# Antibody variants against Vibrio ABC-three component system middle component 2

The binder, an antibody Fv, covers a surface of ABC-three component system middle component 2 from Vibrio that is built from loops and parts of neighboring helices and strands. Hydrophobic side chains share this surface with acidic and basic ones. All structures and outcomes here are computed rather than measured, so read every effect on binding as a prediction.

Target sequence, possibly one domain of the protein: MEILANFSNEGVFNTELEAGVRAICVLNEIYPKAIDIDIILKSDYMIVYSSDFNGPESIHQHIPNRKFALDVRYQVVKNGLELMKNFDMVEVVPTSNGLAYRATESVSPYLRLMTSPYSKKLIHNASWVSNLINSEEILNW

Starting design: VH: EVQLVQSGAEVKKPGSSVKVSCKASGYTFTHLLIHWVRQAPGQGLEWIGEIYPKSAWTKYNQKFKDRATLTVDKSTSTAYMELSSLRSEDTAVYYCARSGEYYNWNLFVVWGQGTLVTVSS VL: DIQMTQSPSSVSASVGDRVTITCKASQSVGKQLAWYQQKPGKSPKLLIYKTGNLQSGVPSRFSDSGSGTDFTLTISSLQPEDFATYFCQQASSSPLTFGGGTKVEIK

Co-folded model of the target and the binder:
């Protein structure tokens, strides 16, 4: 829990821990819904680079990388979800279409501890992405 | 096979409360949302709120937030909707409805038969 | 809150007629639009969800179209059992909201 509580400091860009925290922010906004890894991956990209999608101010500068970034980002997000599962922040939900992920009730109390400007921007962008998930507009990306 | 069976009609006086039950069968009660919707005579449909039975997490239409209470009893697979401080305009048929699976949680896939609540002075 | 405006409020039609009902959202709901049928004294019944997805057991004469704010329900050849009230519902955001209904009546 201390690692998660200290996330708001200047963190490493696109680390597994960072990706895990971004994922639980989105999953918390849509609780009690569950979504698959492909939607989580799209959400992760959109949270960080939201201005490229007519969303709020982007968290990070755009990194021009086409093919390599997709493969690397998938693995980072997958490992981030496994970390969050180990921290009891994510539960895996088997569905007829494969595995989906849901926030646990532990996420909301943890997010209330995140007060840095970076964390506030992250939560704001996750809220925006959650609207795209609920309308299913995210499937078009 | 999937069924939602609601409690019977009720006649209430203004200022009182009503508690409508919705007994679910034919699916795993804790896995899907239960929505509550009402319909005044000859009128459209109005969403009251939803409950996730596994955790008892709720969301309410702001219009009803101060008067409606959604609860569940997991041991009997029964959802409840309580509406307090009743007025004549609360006269309506009250429905419970089960959500869909996966991305379909905001849909009303299976409906109870409805419960008429009449509020008269 | 997303307001759903449904028109017409009623339509008189004969068996075999093509019936079109429209539904307008006050802001974009993407394709998160569902249609319900309600016969007198009965609960509503889901017909179509997520624009274009027919619920199991619903006849193929029912179809819908639209995206964003403007949606239509079409009954290609009206049958005697189709005389009912039809409601649209946006499934995009809470509070979930319904159109005012369209009563399809026998001419």
């Amino acid at each position: 829990m201390e690692i998660l509580a200290n996330f708001s400091n200047e963190g490493v860009f696109n680390t597994e821990l960072e990706a895990g925290v971004r994922a639980i922010c989105v999953l918390n906004e849509i609780y009690p819904k569950a979504i698959d890894i492909d939607i989580i991956l799209k959400s992760d990209y959109m949270i960080v680079y939201s201005s490229d999608f007519n969303g709020p101010e982007s968290i990070h500068q755009h990194i021009p990388n086409r093919k390599f970034a997709l493969d690397v980002r998938y693995q980072v997000v997958k490992n981030g979800l496994e970390l969050m599962k180990n921290f009891d922040m994510v539960e895996v939900v088997p569905t007829s279409n494969g595995l989906a992920y849901r926030a646990t009730e532990s996420v909301s109390p943890y997010l209330r501890l995140m007060t840095s400007p970076y964390s506030k921007k992250l939560i704001h962008n996750a809220s925006w992405v959650s609207n795209l998930i609920n309308s299913e507009e995210i499937l078009n990306w | 096979e999937v069924q939602l069976v609601q409690s019977g009609a009720e006649v209430k006086k203004p200022g009182s409360s009503v508690k409508v039950s919705c007994k679910a069968s034919g699916y795993t009660f804790t896995h899907l949302l239960i929505h509550w919707v009402r319909q005044a005579p000859g009128q459209g449909l109005e969403w009251i709120g939803e409950i996730y039975p596994k955790s008892a997490w709720t969301k309410y239409n702001q219009k009803f937030k101060d008067r409606a209470t959604l609860t569940v009893d997991k041991s009997t697979s029964t959802a409840y909707m309580e509406l307090s401080s009743l007025r004549s305009e609360d006269t309506a048929v009250y429905y419970c409805a089960r959500s869909g699976e996966y991305y379909n949680w905001n849909l009303f896939v299976v409906w109870g038969q409805g419960t008429l609540v009449t509020v008269s002075s | 809150d997303i307001q759903m405006t449904q028109s017409p409020s009623s339509v008189s039609a004969s068996v075999g007629d093509r019936v079109t009902i429209t539904c307008k959202a006050s802001q974009s709901v993407g394709k998160q639009l569902a249609w319900y049928q309600q016969k007198p004294g009965k609960s509503p019944k889901l017909l179509i969800y997520k624009t274009g997805n027919l619920q199991s057991g619903v006849p193929s004469r029912f179809s819908d179209s639209g995206s964003g704010t403007d949606f239509t329900l079409t009954i290609s050849s009206l049958q005697p059992e189709d005389f009912a009230t039809y409601f649209c519902q946006q499934a995009s955001s809470s509070p979930l909201t319904f159109g005012g209904g369209t009563k399809v009546e026998i001419k």

Heavy- and light-chain residues carry the prefixes H: and L:, while residues without a prefix belong to the target. Numbering is sequential along each chain and follows no antibody scheme.

In the starting design, H:Tyr52 and H:Trp57 of CDR-H2 lie against Tyr31 and Pro32, H:Ser55 hydrogen-bonds to Tyr31, and H:Lys54 forms a salt bridge with Glu91. CDR-H3 meets the target through H:Tyr102, H:Tyr103 and H:Trp105. From the light chain, L:Gln32 and L:Lys50 converge on Glu136. Each candidate is made from the running best, initially this design, and compared with it.

## H:W105Q

H:W105Q: a worse binder, by prediction. In CDR-H3, the tryptophan rests against the target loop residues Pro32 and Lys33. The glutamine variant cannot be placed reliably, so its contacts are unknown, though losing the broad indole surface is a plausible cost. The starting design remains the running best.

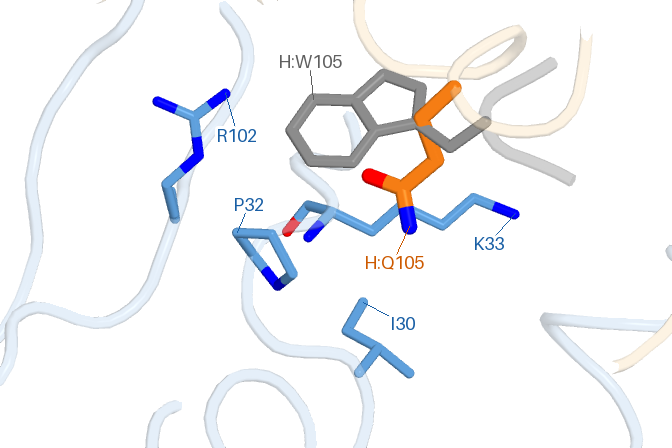
H:W105Q near Ile30, Pro32, Lys33 and Arg102, with the old side chain in gray, the new one in orange and target residues in blue. In every panel, a dashed line is a polar contact in that particular model; a bond that most other predictions lack is treated as absent in the text.

## H:Y52F

With H:Y52F in place, the target is predicted to be engaged better than by the running best. Removing the hydroxyl sacrifices a hydrogen bond to Arg102, but the ring still lies against Tyr31, Pro32 and Arg102. A polar group must shed water to enter an interface, and this hydrogen bond may not repay that cost. H:Y52F is carried forward.

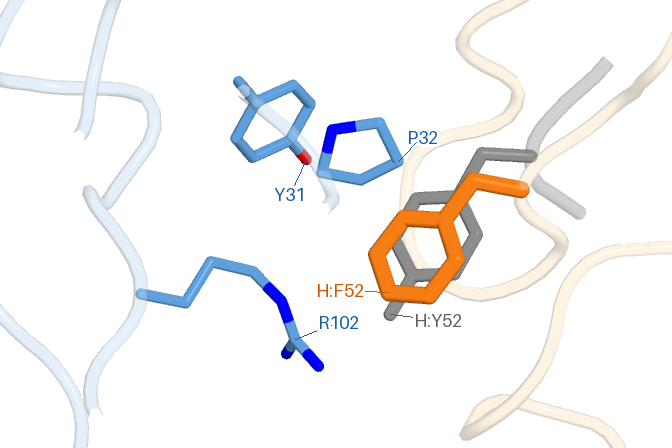
H:Y52F beside target residues Tyr31, Pro32 and Arg102.

## H:E101T and H:Y102G

The binder bearing H:E101T and H:Y102G is expected to stick to the target less well than the running best. In the model of the running best, H:Glu101 and H:Tyr102 both hydrogen-bond to Ser96, with the tyrosine also reaching its backbone. Neither replacement keeps a stable contact with the target, and glycine may also loosen CDR-H3. The two effects cannot be separated, and both mutations are dropped.

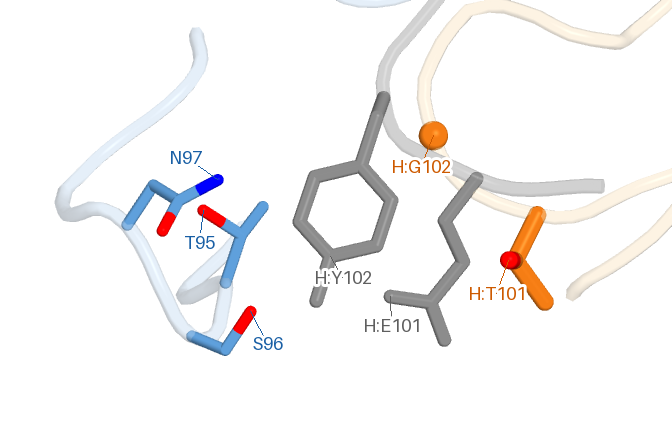
H:E101T and H:Y102G with target residues Thr95, Ser96 and Asn97.

## H:Y103I

The H:Y103I variant should, by prediction, bind the target about as well as the running best. The tyrosine leans on Ile35, whereas isoleucine meets Ile39 and Glu136, and nearby H:Trp105 picks up contact with Pro32. This looks like an even exchange of one packing arrangement for another. The mutation is not kept.

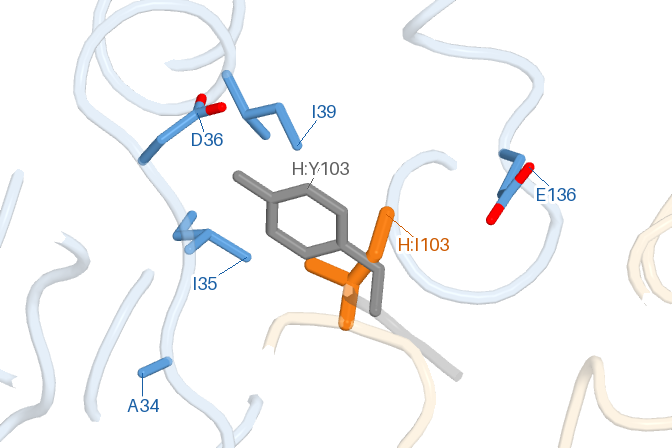
H:Y103I among target residues Ala34, Ile35, Asp36, Ile39 and Glu136.

## H:W105A

Once H:W105A is introduced, predicted binding becomes weaker. Alanine still touches Lys33, as the tryptophan does, and H:Leu33 gains packing against Pro32. A methyl group covers much less of a lysine's hydrocarbon chain than an indole can, which probably explains why keeping the contact is not enough. The tryptophan stays.

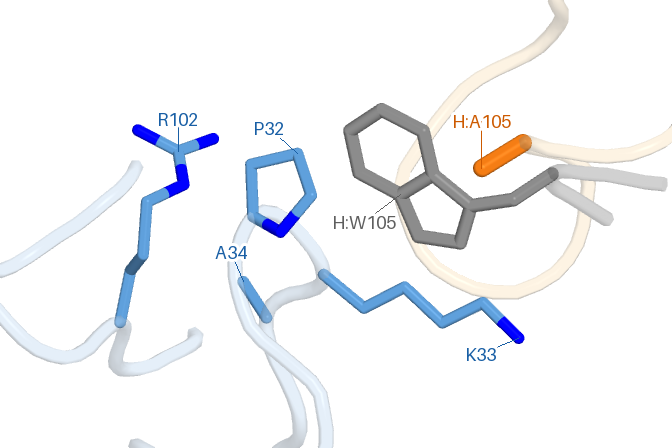
H:W105A with target residues Pro32, Lys33, Ala34 and Arg102.

## H:Y103M

H:Y103M: a better binder in the prediction. Methionine trades the tyrosine's contact with Ile35 for packing against Ile39 and Glu136, while L:Gln32 shifts its hydrogen bond from Glu136 to the backbone of Asn134. Isoleucine reaches the same partners without a gain, so their identity alone does not explain the result. The flexible, unbranched methionine may fit between them more comfortably. H:Y103M joins H:Y52F in the running best.

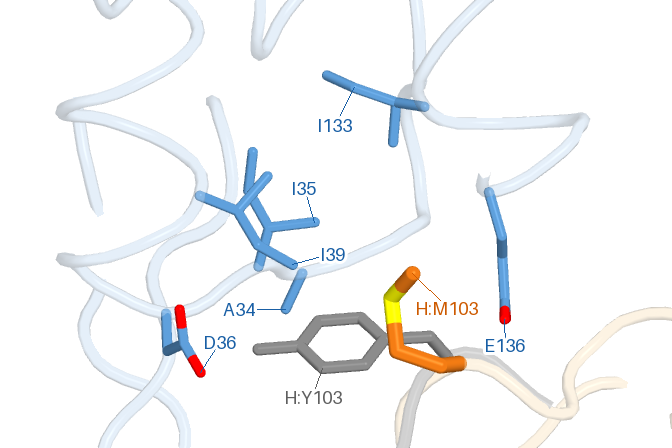
H:Y103M amid target residues including Ile35, Ile39, Ile133 and Glu136.

## H:W105D and L:K50N

With H:W105D and L:K50N in place, modeled engagement of the target is far worse than with the running best. The mutations remove both the indole that rests on Lys33 and the CDR-L2 lysine that forms a salt bridge with Glu136. No dependable bound arrangement emerges for this candidate, so the new contacts and each mutation's share of the loss are unknown. Neither is retained.

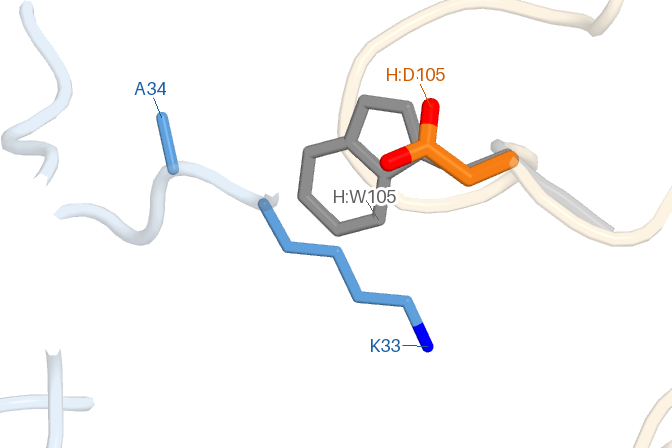
H:W105D near target residues Lys33 and Ala34, with the variant laid onto the earlier design's pose.

## H:M103N

The H:M103N variant is expected to bind the target far less tightly than the running best. Where methionine sits against Ile39 and Glu136, asparagine only grazes Ala34 and Glu136, and neighboring H:Tyr102 loses its hydrogen bond to the Asp36 backbone. A short polar amide seems poorly suited to a site that accepts the larger nonpolar surfaces of tyrosine, isoleucine and methionine. H:Met103 stays.

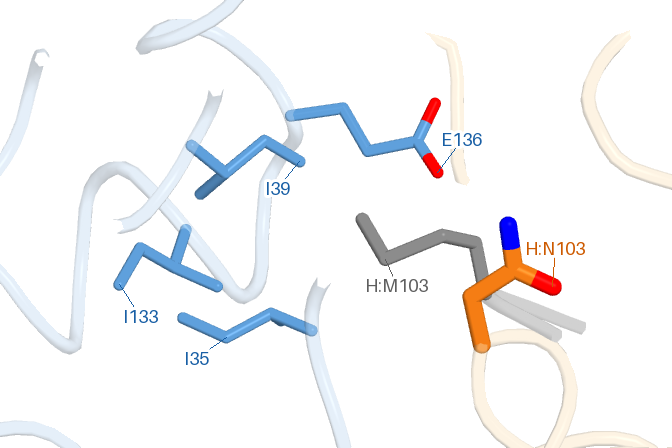
H:M103N with target residues Ile35, Ile39, Ile133 and Glu136.

## H:F52W and H:W105F

Once H:F52W and H:W105F are introduced, the Fv becomes a much weaker binder in the prediction. In the running best, H:Phe52 lies against Pro32 and Arg102, and H:Trp105 against Lys33. The placement of the new rings is too uncertain to interpret. Keeping both positions aromatic is evidently insufficient, perhaps because one ring grows too large or the other too small. The pair is discarded.

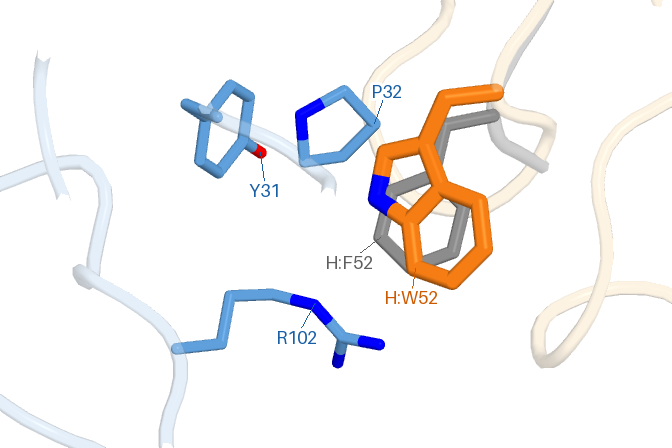
H:F52W beside target residues Tyr31, Pro32 and Arg102.

## L:S92R

L:S92R: essentially no change in predicted binding. This CDR-L3 serine brushes Asn134 and Ser135, and the longer arginine makes fuller contact with Ser135. It forms no salt bridge, and the added packing may only offset the cost of restraining a flexible side chain. The running best keeps its serine.

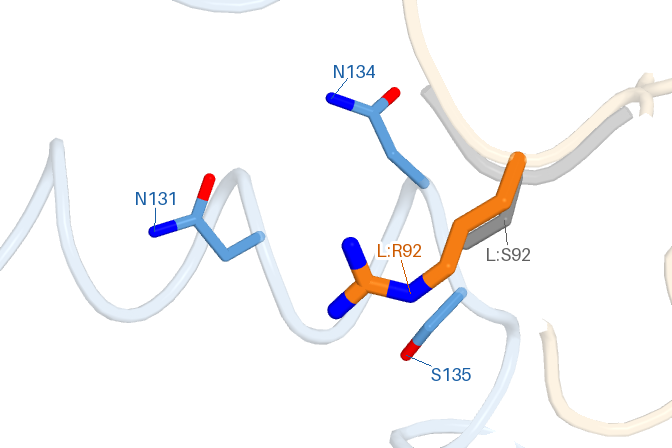
L:S92R near target residues Asn131, Asn134 and Ser135.

## H:L33G and H:W105Q

The binder bearing H:L33G and H:W105Q is predicted to hold the target far less well than the running best. In CDR-H1, glycine gives up the leucine's light touch on Pro32, while glutamine takes over the tryptophan's contact with Lys33. H:Phe52 gains packing against Tyr31, but H:Tyr102 loses its hydrogen bond to the Asp36 backbone. H:W105Q is unfavorable alone in the starting design and probably contributes here, while the glycine's share is unknown. Both are dropped.

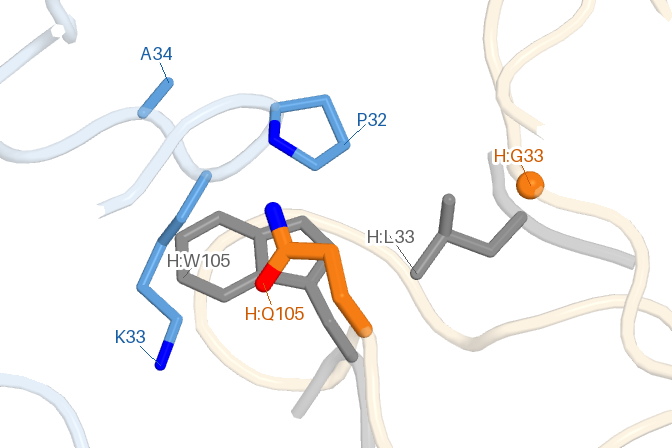
H:L33G and H:W105Q with target residues Pro32, Lys33 and Ala34.

## H:W105N

The H:W105N variant should, as modeled, bind the target less tightly than the running best. The tryptophan's packing against Lys33 gives way to glancing contact with Pro32 and Lys33. Elsewhere, H:Phe52 reaches Tyr31, H:Met103 reaches Ile35, and H:Ser55 hydrogen-bonds to Glu105. These additions apparently fail to make up for the missing indole, and the tryptophan is retained.

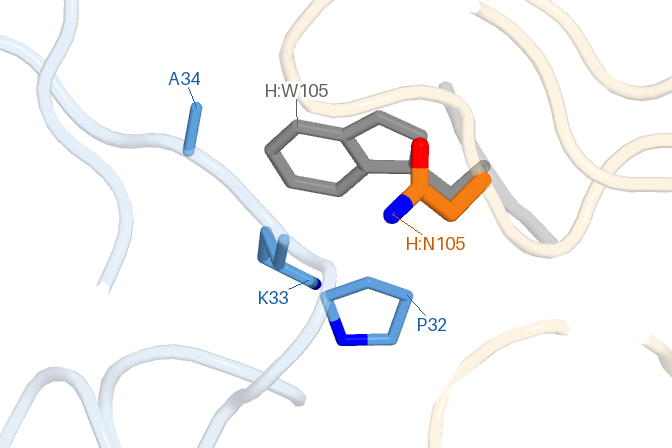
H:W105N beside target residues Pro32, Lys33 and Ala34.

## H:S99E and L:G30H

Once H:S99E and L:G30H are introduced, the Fv is predicted to become a tighter binder. In CDR-L1, histidine settles against Ser135 and Glu137, where glycine makes no lasting contact, and L:Gln32 loses its hydrogen bond to the Asn134 backbone. Neither H:Ser99 nor H:Glu99 in CDR-H3 touches the target consistently. The histidine offers the more visible explanation, but neither mutation is tested alone, and the glutamate could act indirectly. Both are carried forward.

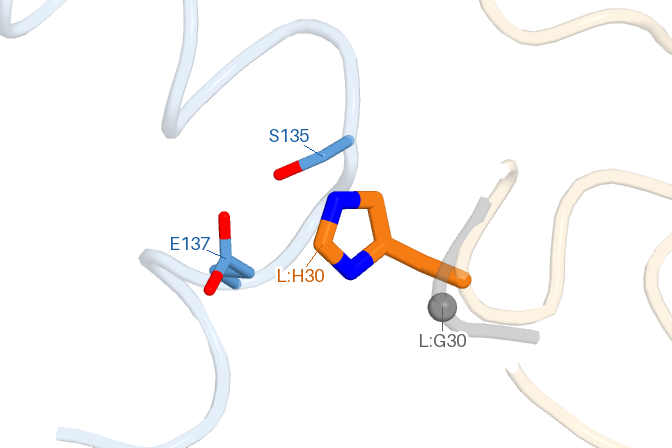
L:G30H with target residues Ser135 and Glu137.

## H:H31E

H:H31E: no appreciable change in computed binding. Both histidine and glutamate at this CDR-H1 position only skim Arg102. An acid near an arginine might seem attractive, but no salt bridge forms, and water may screen charges that meet so loosely. The mutation is not adopted.

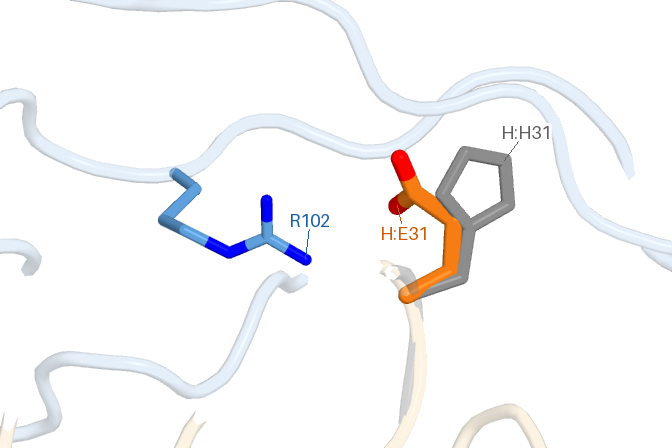
H:H31E near target residue Arg102.

## L:K50Y

With L:K50Y in place, the target is expected to be engaged less well than by the running best. Tyrosine still lies against Glu136 but cannot replace the lysine's salt bridge. L:Gln32 also stops packing against Glu136, although it regains the hydrogen bond to the Asn134 backbone. The result suggests that positive charge matters here beyond simple contact. L:Lys50 stays.

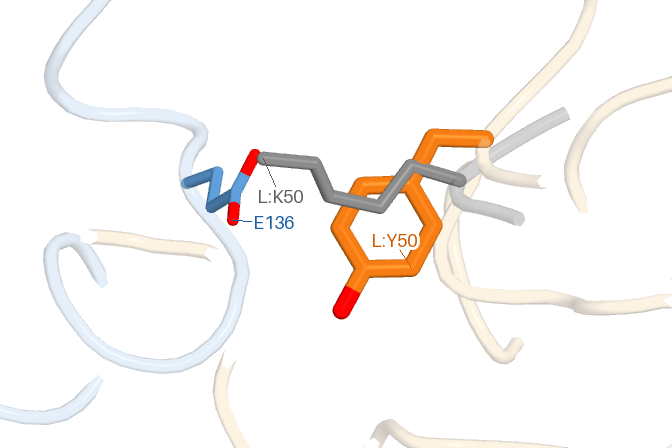
L:K50Y beside target residue Glu136.

## H:F52M and L:S92R

The binder bearing H:F52M and L:S92R is predicted to stick to the target far worse than the running best. Methionine keeps the phenylalanine's partners, Pro32 and Arg102. The serine's faint contact with Asn134 becomes similarly faint arginine contact with Asn131, Asn134 and Ser135.

Other contacts shift as well. H:His31 gains packing against Val93 and Pro94 and a backbone hydrogen bond to Arg102, and H:Lys54 is no longer close to that like-charged arginine. However, L:His30 loses its packing with Glu137, as does L:Gln32 with Ser135. Since L:S92R alone is neutral in an earlier running best, loss of the flat ring is the likelier cause, though a combined effect is possible. Neither mutation is kept.

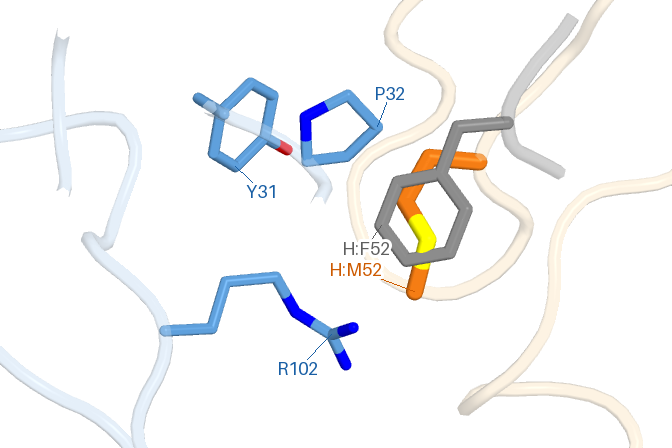
H:F52M with target residues Tyr31, Pro32 and Arg102.

## The design with H:Y52F, H:S99E, H:Y103M and L:G30H

The best design overall carries these four mutations. It is predicted to bind far better than the starting design, and its interface is modeled with confidence.

Final sequence: VH: EVQLVQSGAEVKKPGSSVKVSCKASGYTFTHLLIHWVRQAPGQGLEWIGEIFPKSAWTKYNQKFKDRATLTVDKSTSTAYMELSSLRSEDTAVYYCAREGEYMNWNLFVVWGQGTLVTVSS VL: DIQMTQSPSSVSASVGDRVTITCKASQSVHKQLAWYQQKPGKSPKLLIYKTGNLQSGVPSRFSDSGSGTDFTLTISSLQPEDFATYFCQQASSSPLTFGGGTKVEIK

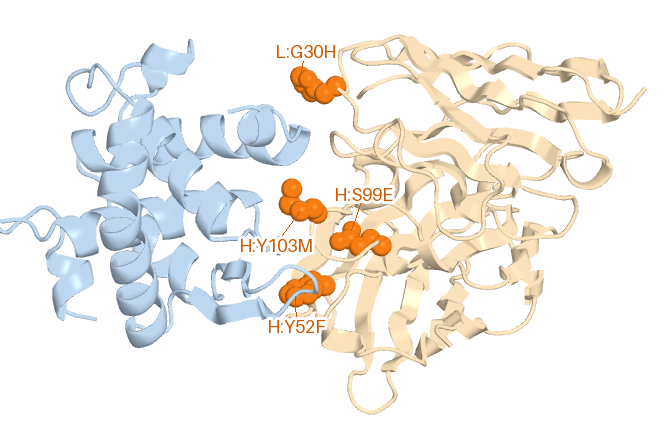
The whole final complex, with the target in pale blue, the binder in pale orange and the side chains that differ from the start as orange spheres.

## What this target wants from a binder

The predictions favor aromatic packing around the target loop from Tyr31 to Asp36. H:Phe52, against Pro32 and Arg102, is preferred to tyrosine, while tryptophan and methionine there appear only in paired mutations that fare badly. H:Trp105, which meets Lys33, Ile35 and Ile133 in the final model, outperforms glutamine, alanine and asparagine. H:Tyr102 hydrogen-bonds to Asp36 and lies against Ile35, Thr95 and Ala100, although its contribution is never isolated. H:Leu33, H:Lys54, H:Ser55 and H:Trp57 also contact the target but are not varied on their own.

Around Glu136, the predictions favor a flexible hydrophobic side chain, H:Met103, reaching Ile39 and Leu139, together with a positive charge at L:Lys50 and a hydrogen bond from L:Gln32. L:His30 extends the interface to Ser135 and Glu137, and is favored in combination with H:Glu99.

The changes they disfavor are small or polar replacements for H:Trp105, a short amide in place of H:Met103, loss of the salt bridge to Glu136, and trimming H:Glu101 and H:Tyr102 together. Adding charge at the loosely contacting positions H:31 and L:92 brings no predicted gain.